The starting design was a 126-residue nanobody directed against the sporulation protein YabP from Clostridia. It could not be placed on the target with confidence, so it began with no defined interface. The structures and binding outcomes described here came from a predictive model and were not measured.

Target sequence: MEEKTQTVTIEQQKKITMTSVESVDSFSTQQITLTVEGGRAVITGDALKIVNFSKTNGNFAAEGKISGLKYLGKRDKLAKRLFR

Starting nanobody: QVQLVESGGGLVQAGGSLRLSCAASGNGIQYMEMGWYRQTPGSQRELVATIDVGEYAGAGNTNYVDSVKGRFTISGDNAKNTVYLQMSSLKPEDTAVYYCNLDALNFPRGRLTEYWGQGTQVTVSS

Structure prediction before any mutation:
Amino acid sequence: MEEKTQTVTIEQQKKITMTSVESVDSFSTQQITLTVEGGRAVITGDALKIVNFSKTNGNFAAEGKISGLKYLGKRDKLAKRLFR
Amino acid sequence: QVQLVESGGGLVQAGGSLRLSCAASGNGIQYMEMGWYRQTPGSQRELVATIDVGEYAGAGNTNYVDSVKGRFTISGDNAKNTVYLQMSSLKPEDTAVYYCNLDALNFPRGRLTEYWGQGTQVTVSS
Repeated sequence: MEEKTQTVTIEQQKKITMTSVESVDSFSTQQITLTVEGGRAVITGDALKIVNFSKTNGNFAAEGKISGLKYLGKRDKLAKRLFR
Repeated sequence: QVQLVESGGGLVQAGGSLRLSCAASGNGIQYMEMGWYRQTPGSQRELVATIDVGEYAGAGNTNYVDSVKGRFTISGDNAKNTVYLQMSSLKPEDTAVYYCNLDALNFPRGRLTEYWGQGTQVTVSS
């Protein structure tokens, strides 16, 4: 099976749409944190509002003033779990 | 407080039809996705069908488990915050408790929250 391709579209820094989103972990008017394959995606901005999310098809959309998108979290969580 | 009320279950002969309804109510939430799951005793709940119920362009996208494709249709009435499952060509293996499910956001901040109805029994006899 081919790996699903994630597509991200940002229109005029006011709307972001994303595919292959697994969950919405948290949100506020300034930040949205999502689970995606391999880690997390963090959207930053102002007056953010989630307008669509489906856990079954992975489609996500938000509106507001978009100031950034970053991907976090390679698969390095084992180091934290091994801390003694 | 969010409430989901299912109705429409019952006993039907194989090959028959039923229509399930689920009405959602609650303050301060934004509805994202609704759907139906089913469960038999001793098994985990399984997805049956979902529909996007948000207020965006493109709402209304659906998803079905393979075993019900072509036989079940999910639809929504956003004015009433209600979703329906039209079940046709019912088989004895469709016998289960059907649960309504809602994913919603508590605005303006928080996290996605999942809600469940109490379930409605569907029994398909041979």

Residues are numbered sequentially along each chain, without an antibody numbering scheme. Each mutation was made in the working design, the best nanobody up to that point, and judged against it.

## Variant 1: N106D

N106, in CDR3, had no assignable contacts in the starting design. With aspartate in its place, the nanobody ranked far higher and became the working design. It now had a defined pose, yet D106 only grazed target F27. The contacts did not explain the gain, which may have come from an effect of the negative charge on the loop's shape.

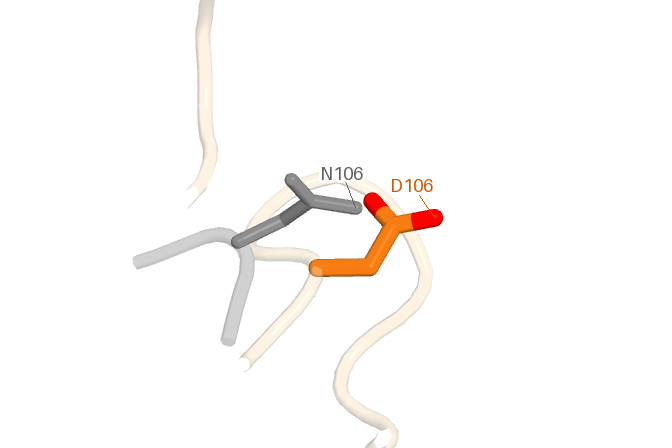
N106D, with no target residue near enough to draw; close-ups show the old side chain in gray, the new in orange and target residues in blue. Here and below, any dashes link polar atoms that lie close in one sampled model; the text counts only contacts that most of the models share.

## Variant 2: T50K

T50, in CDR2, formed a hydrogen bond to target T56. The lysine variant ranked about level, and threonine was retained. K50 made only marginal contact with T56, suggesting that this hydrogen bond was dispensable.

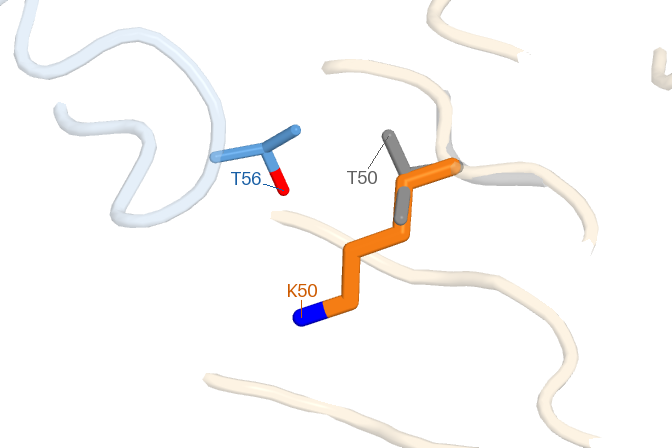
T50K beside target T56.

## Variant 3: Q30M

The CDR1 residue Q30 was hydrogen-bonded to the backbone of target I50. Methionine came out behind in the prediction and was dropped. It merely brushed target K49 and I50, while binder L47 and T50 replaced N63 in packing against target T56. Methionine is similar in length to glutamine but lacks its amide, so the lost hydrogen bond was the likely cost.

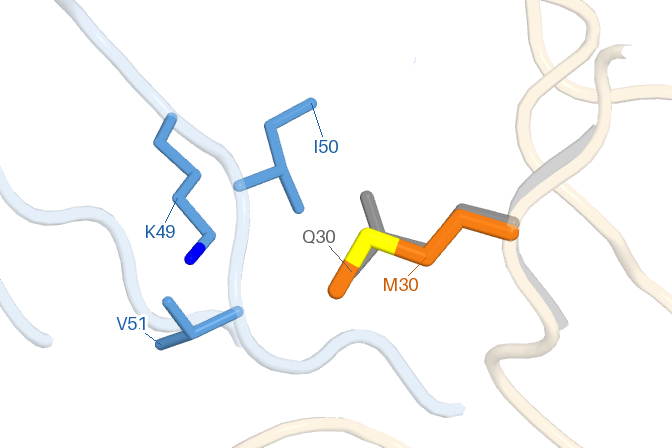
Q30M with target K49, I50 and V51.

## Variant 4: E33W

E33, also in CDR1, made hydrogen bonds to target S54 and T56 and lay against S54. Introducing tryptophan was computed to be highly unfavorable, and the mutation was discarded. No reliable pose remained. A bulky indole probably could neither fit this polar site nor replace the carboxylate as an acceptor for its hydroxyl groups.

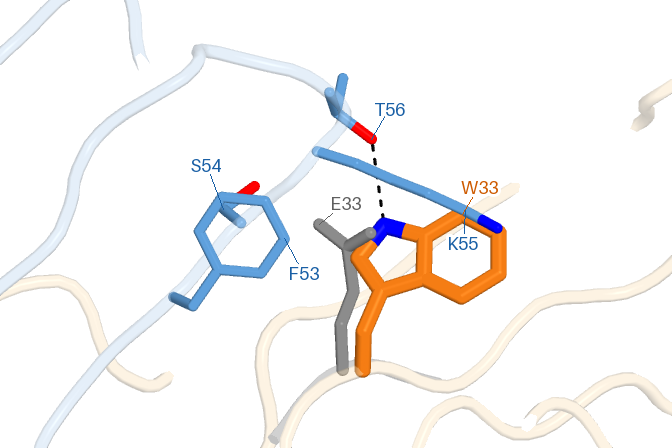
E33W with target F53, S54, K55 and T56.

## Variant 5: E33T

Threonine was next substituted for the same glutamate, the partner of target S54 and T56. This variant ranked lower, so E33 stayed. T33 formed a hydrogen bond to the backbone of target F53 instead. Although polar, it was apparently too short to reach the original partners.

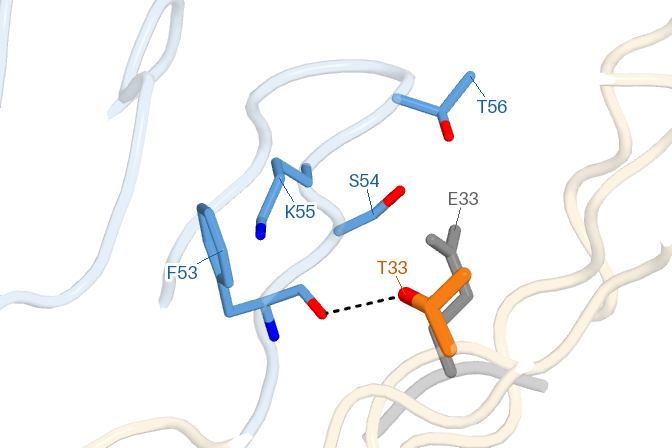
E33T with target residues F53 through T56.

## Variant 6: L112Y

In CDR3, L112 rested on the hydrophobic target residues V24 and F53. The tyrosine variant fell far behind in the prediction and was set aside. It could not be positioned confidently, perhaps because a large, rigid ring did not fit the space that leucine had filled.

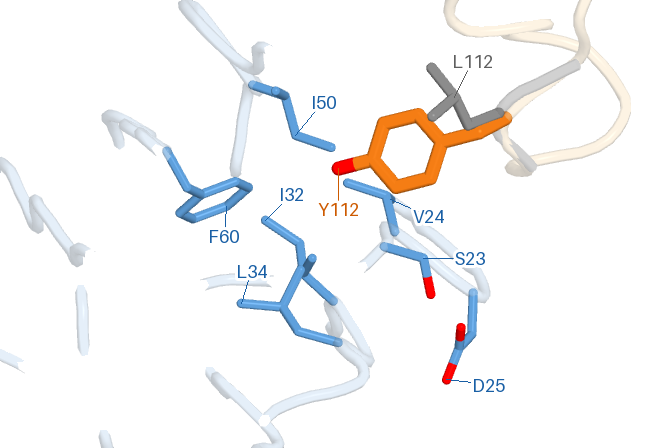
L112Y laid onto the earlier design's pose, with target S23, V24, D25, I32, L34, I50 and F60.

## Variant 7: L112F

The same leucine, seated on target V24 and F53, was changed to phenylalanine. The result ranked far lower, and leucine was kept. F112 contacted target V24, F27 and F53, and binder M32 gained packing on target I50 and V51, but binder G110 lost its backbone hydrogen bond to F27. The ring may have pushed CDR3 out of position. Since both aromatics fared poorly, size or shape was a likelier problem than the tyrosine hydroxyl.

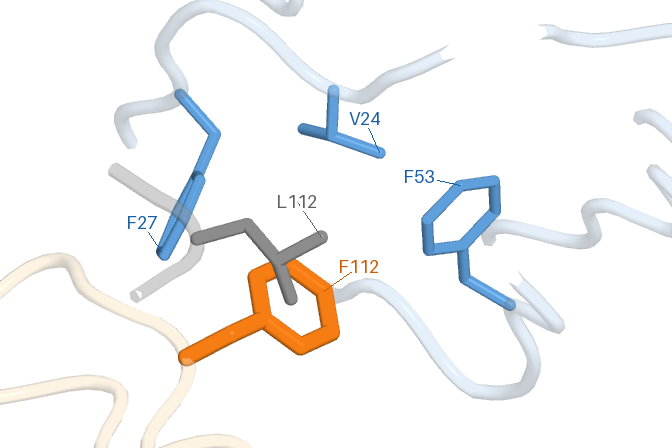
L112F with target V24, F27 and F53.

## Variant 8: M32V

M32, in CDR1, lay across target N52 and F53. Valine was computed to be strongly unfavorable and was not adopted. It kept only the F53 contact, and the pose shifted. Binder D52 and L105 found new contacts, but Q30 lost its bond to target I50 and E33 lost hold of target S54. The long, flexible methionine probably seated CDR1 in a way that a short, branched residue could not.

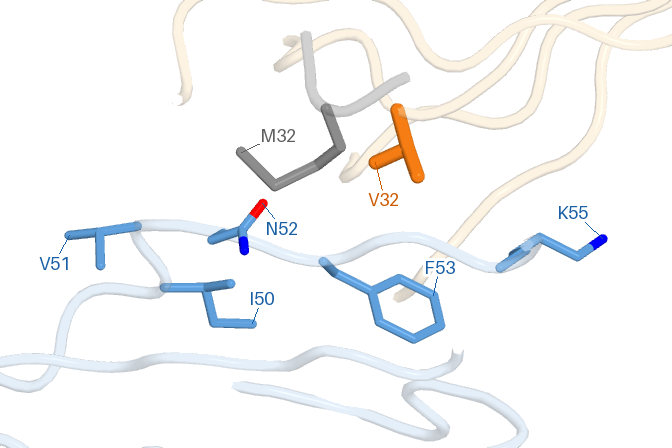
M32V with target I50, V51, N52, F53 and K55.

## Variant 9: G110L

G110, in CDR3, shared a backbone-to-backbone hydrogen bond with target F27. With leucine here the nanobody ranked lower, so glycine remained. L110 preserved the bond and added packing on F27, leaving the decline unexplained by contacts. The loop may have needed a backbone conformation that glycine adopts more easily.

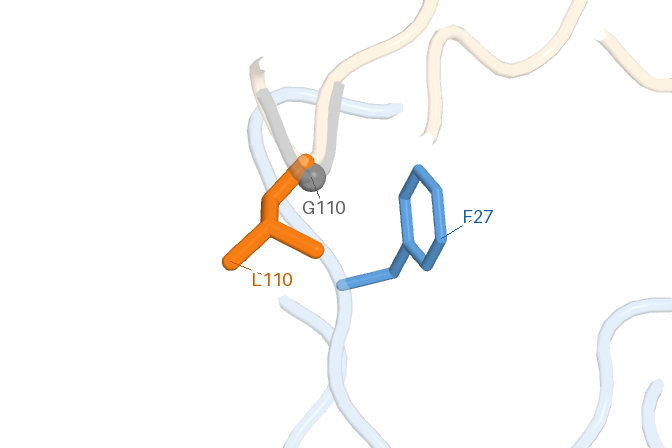
G110L next to target F27.

## Variant 10: D103N

The CDR3 residue D103 lay against target K55 and formed a salt bridge with it. Its neutral counterpart, asparagine, came out ahead in the prediction and joined N106D in the working design. N103 scarcely contacted K55. Elsewhere, binder E33 gained a hydrogen bond to the backbone of target T56, and binder T50 exchanged its bond to T56 for packing. The salt bridge may have been worth little, since charged groups must shed water to pair, and its removal may have let E33 settle more closely.

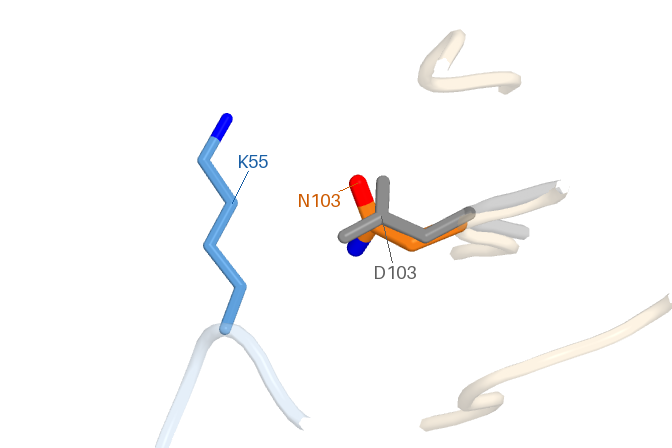
D103N near target K55.

## Variant 11: D106W

D106, which only grazed target F27, was replaced with tryptophan. The variant ranked far lower and was abandoned. W106 touched F27 just as lightly, and binder R109 gained packing on target S28. The large ring thus found little to cover, and the loss of aspartate may have unsettled the loop.

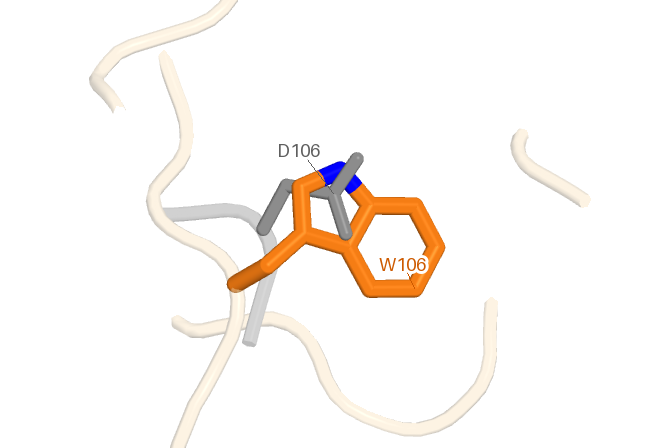
D106W, with no target residue close enough to be shown.

## Variant 12: Y56E

Y56, in CDR2, packed against target V51. Glutamate left the ranking essentially unchanged and was not carried forward. E56 still lay on V51, adding a backbone-to-backbone hydrogen bond with it and a salt bridge to target K15. It also approached the like charge of target E63, and repulsion may have offset those gains.

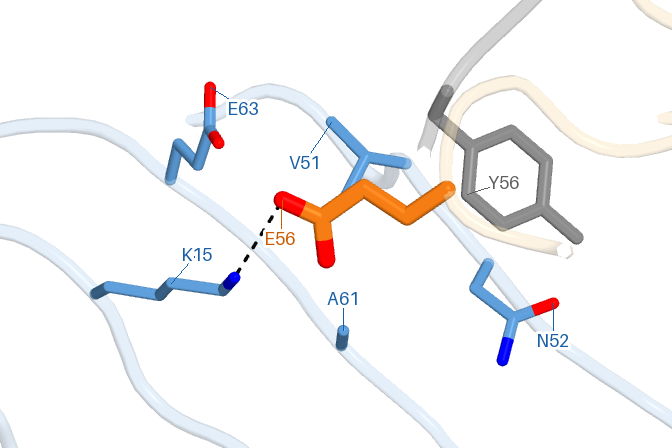
Y56E with target K15, V51, N52, A61 and E63.

## Variant 13: D106K

The charge at binder position 106, on the fringe of target F27, was reversed with lysine. This was computed to be very unfavorable, and aspartate stayed. The model no longer gave a dependable pose. Because asparagine, tryptophan and lysine all did much worse than aspartate, a small acidic residue seemed to matter, although no direct contact showed why.

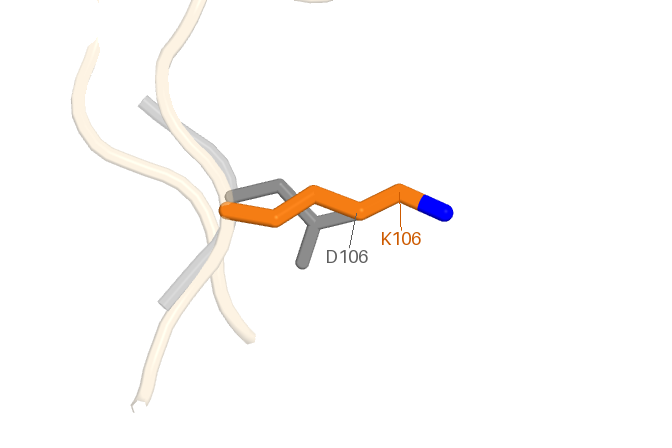
D106K, with no target residue within drawing range.

## Variant 14: E33D

By now E33 packed on target S54 and made hydrogen bonds to S54, T56 and the backbone of K55 and T56. Shortening it to aspartate sent the design far down the ranking, and glutamate was retained. D33 kept only the bond to the K55 backbone, while binder D52 picked up a bond to S54. The same charge, one methylene closer to the backbone, apparently could not span the network.

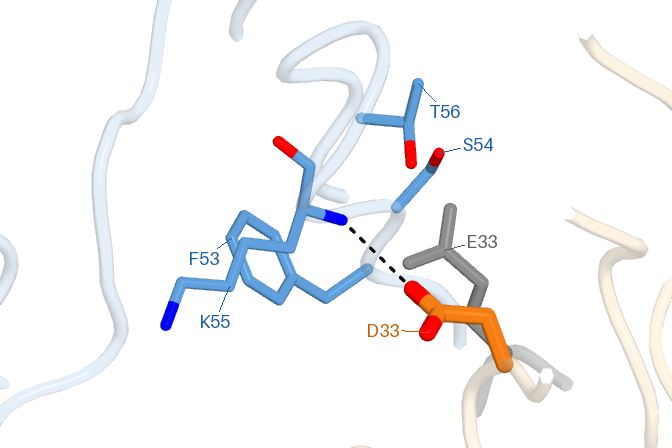
E33D with target F53, S54, K55 and T56.

## Variant 15: Y56G

Glycine was substituted for Y56, removing the ring that rested on target V51. This variant ranked higher and became the working design. The G56 backbone formed hydrogen bonds to the backbone of V51 and to target N52. Binder D52 also bonded to N52, and binder E33 and T50 gained contacts with target T56 as N63 lost its own. Glycine probably let CDR2 approach the target strand closely, without the repulsion that glutamate had brought.

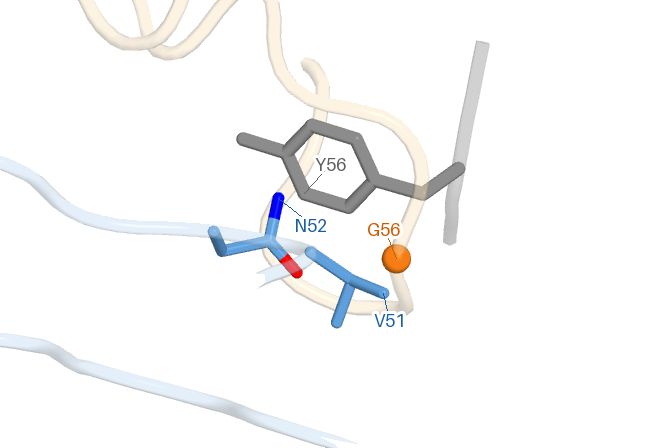
Y56G with target V51 and N52.

## Variant 16: E33D

The aspartate substitution was repeated with G56 present, where E33 retained its hydrogen bonds and packed on both target S54 and T56. The variant came out far behind in the prediction and was again dropped. D33 bonded only to the backbone of target K55. Binder D52 moved from target N52 to S54, and G56 lost its bond to target V51, suggesting that the shorter side chain disturbed CDR2 as well.

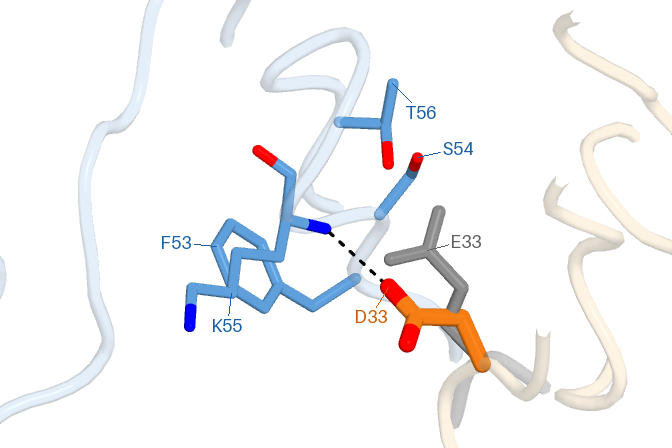
E33D in the G56 background, with target residues F53 through T56.

## Variant 17: R111K

R111, in CDR3, made glancing contact with target D25, S26 and F27. Lysine was computed to be roughly neutral, so arginine was left in place. K111 brushed only D25 and F27. Both residues are long and positive, and neither appeared to contribute much directly.

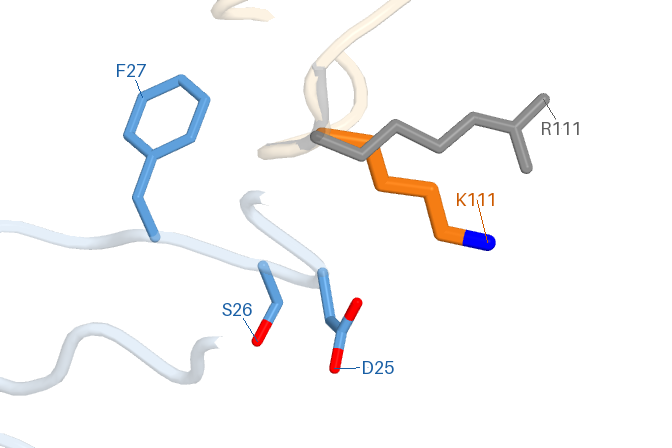
R111K with target D25, S26 and F27.

## Variant 18: M32K

M32, still lying across target N52 and F53, was changed to lysine. The variant ranked far lower and was discarded. No confident placement was found. Lysine offered similar length, but probably brought a charge into a site that suited a nonpolar chain.

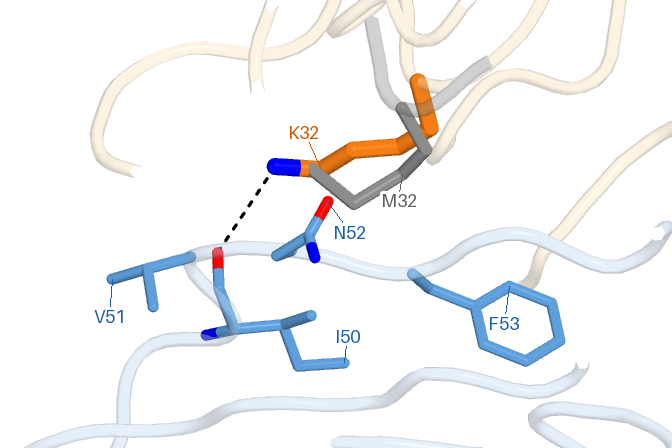
M32K with target I50, V51, N52 and F53.

## The final design

The best design was variant 15, carrying Y56G/D103N/N106D. It ranked far higher than the start, and its interface was predicted with confidence.

Final nanobody: QVQLVESGGGLVQAGGSLRLSCAASGNGIQYMEMGWYRQTPGSQRELVATIDVGEGAGAGNTNYVDSVKGRFTISGDNAKNTVYLQMSSLKPEDTAVYYCNLNALDFPRGRLTEYWGQGTQVTVSS

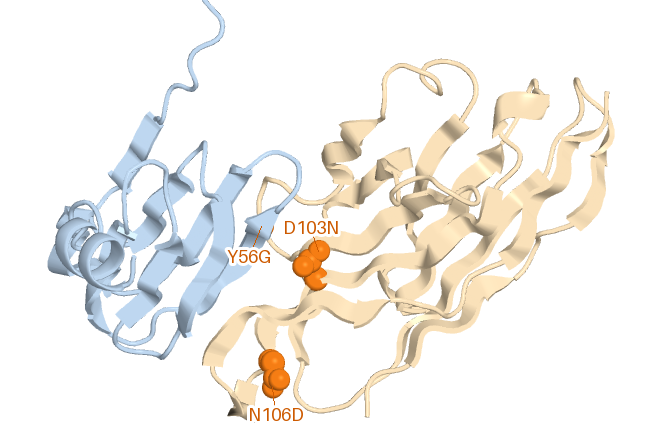
The whole final complex, with the target in pale blue, the binder in pale orange and the side chains that differ from the start as orange spheres.

## What the target wants from a binder

The predictions favored a binder that engaged two target strands, S23 to F27 and K49 to S54, and the loop residues K55 and T56. The hydrophobic patch was covered by binder L112 on V24 and F53, L105 on F27 and I50, F107 on F27, and M32 on N52 and F53. Leucine was preferred to aromatic rings at 112, and methionine to a short or charged residue at 32. Positions 105 and 107 were not varied.

The polar contacts favored precise reach: glutamate at binder position 33 for target S54 through T56, and glutamine at 30 for the backbone of target I50. In CDR2, the backbone from E55 to G58 bonded to target V51 and N52, supported by binder D52 on N52 and a salt bridge from E55 to target K49. Glycine was preferred at 56 and at 110, both of which bonded to the target's backbone.

In CDR3, the predictions favored neutral asparagine at 103 and aspartate at 106, while positions 50 and 111 each tolerated lysine. They argued against shortening or enlarging E33, crowding position 112 and giving up D106. Extra packing or a salt bridge did not by itself improve predicted binding.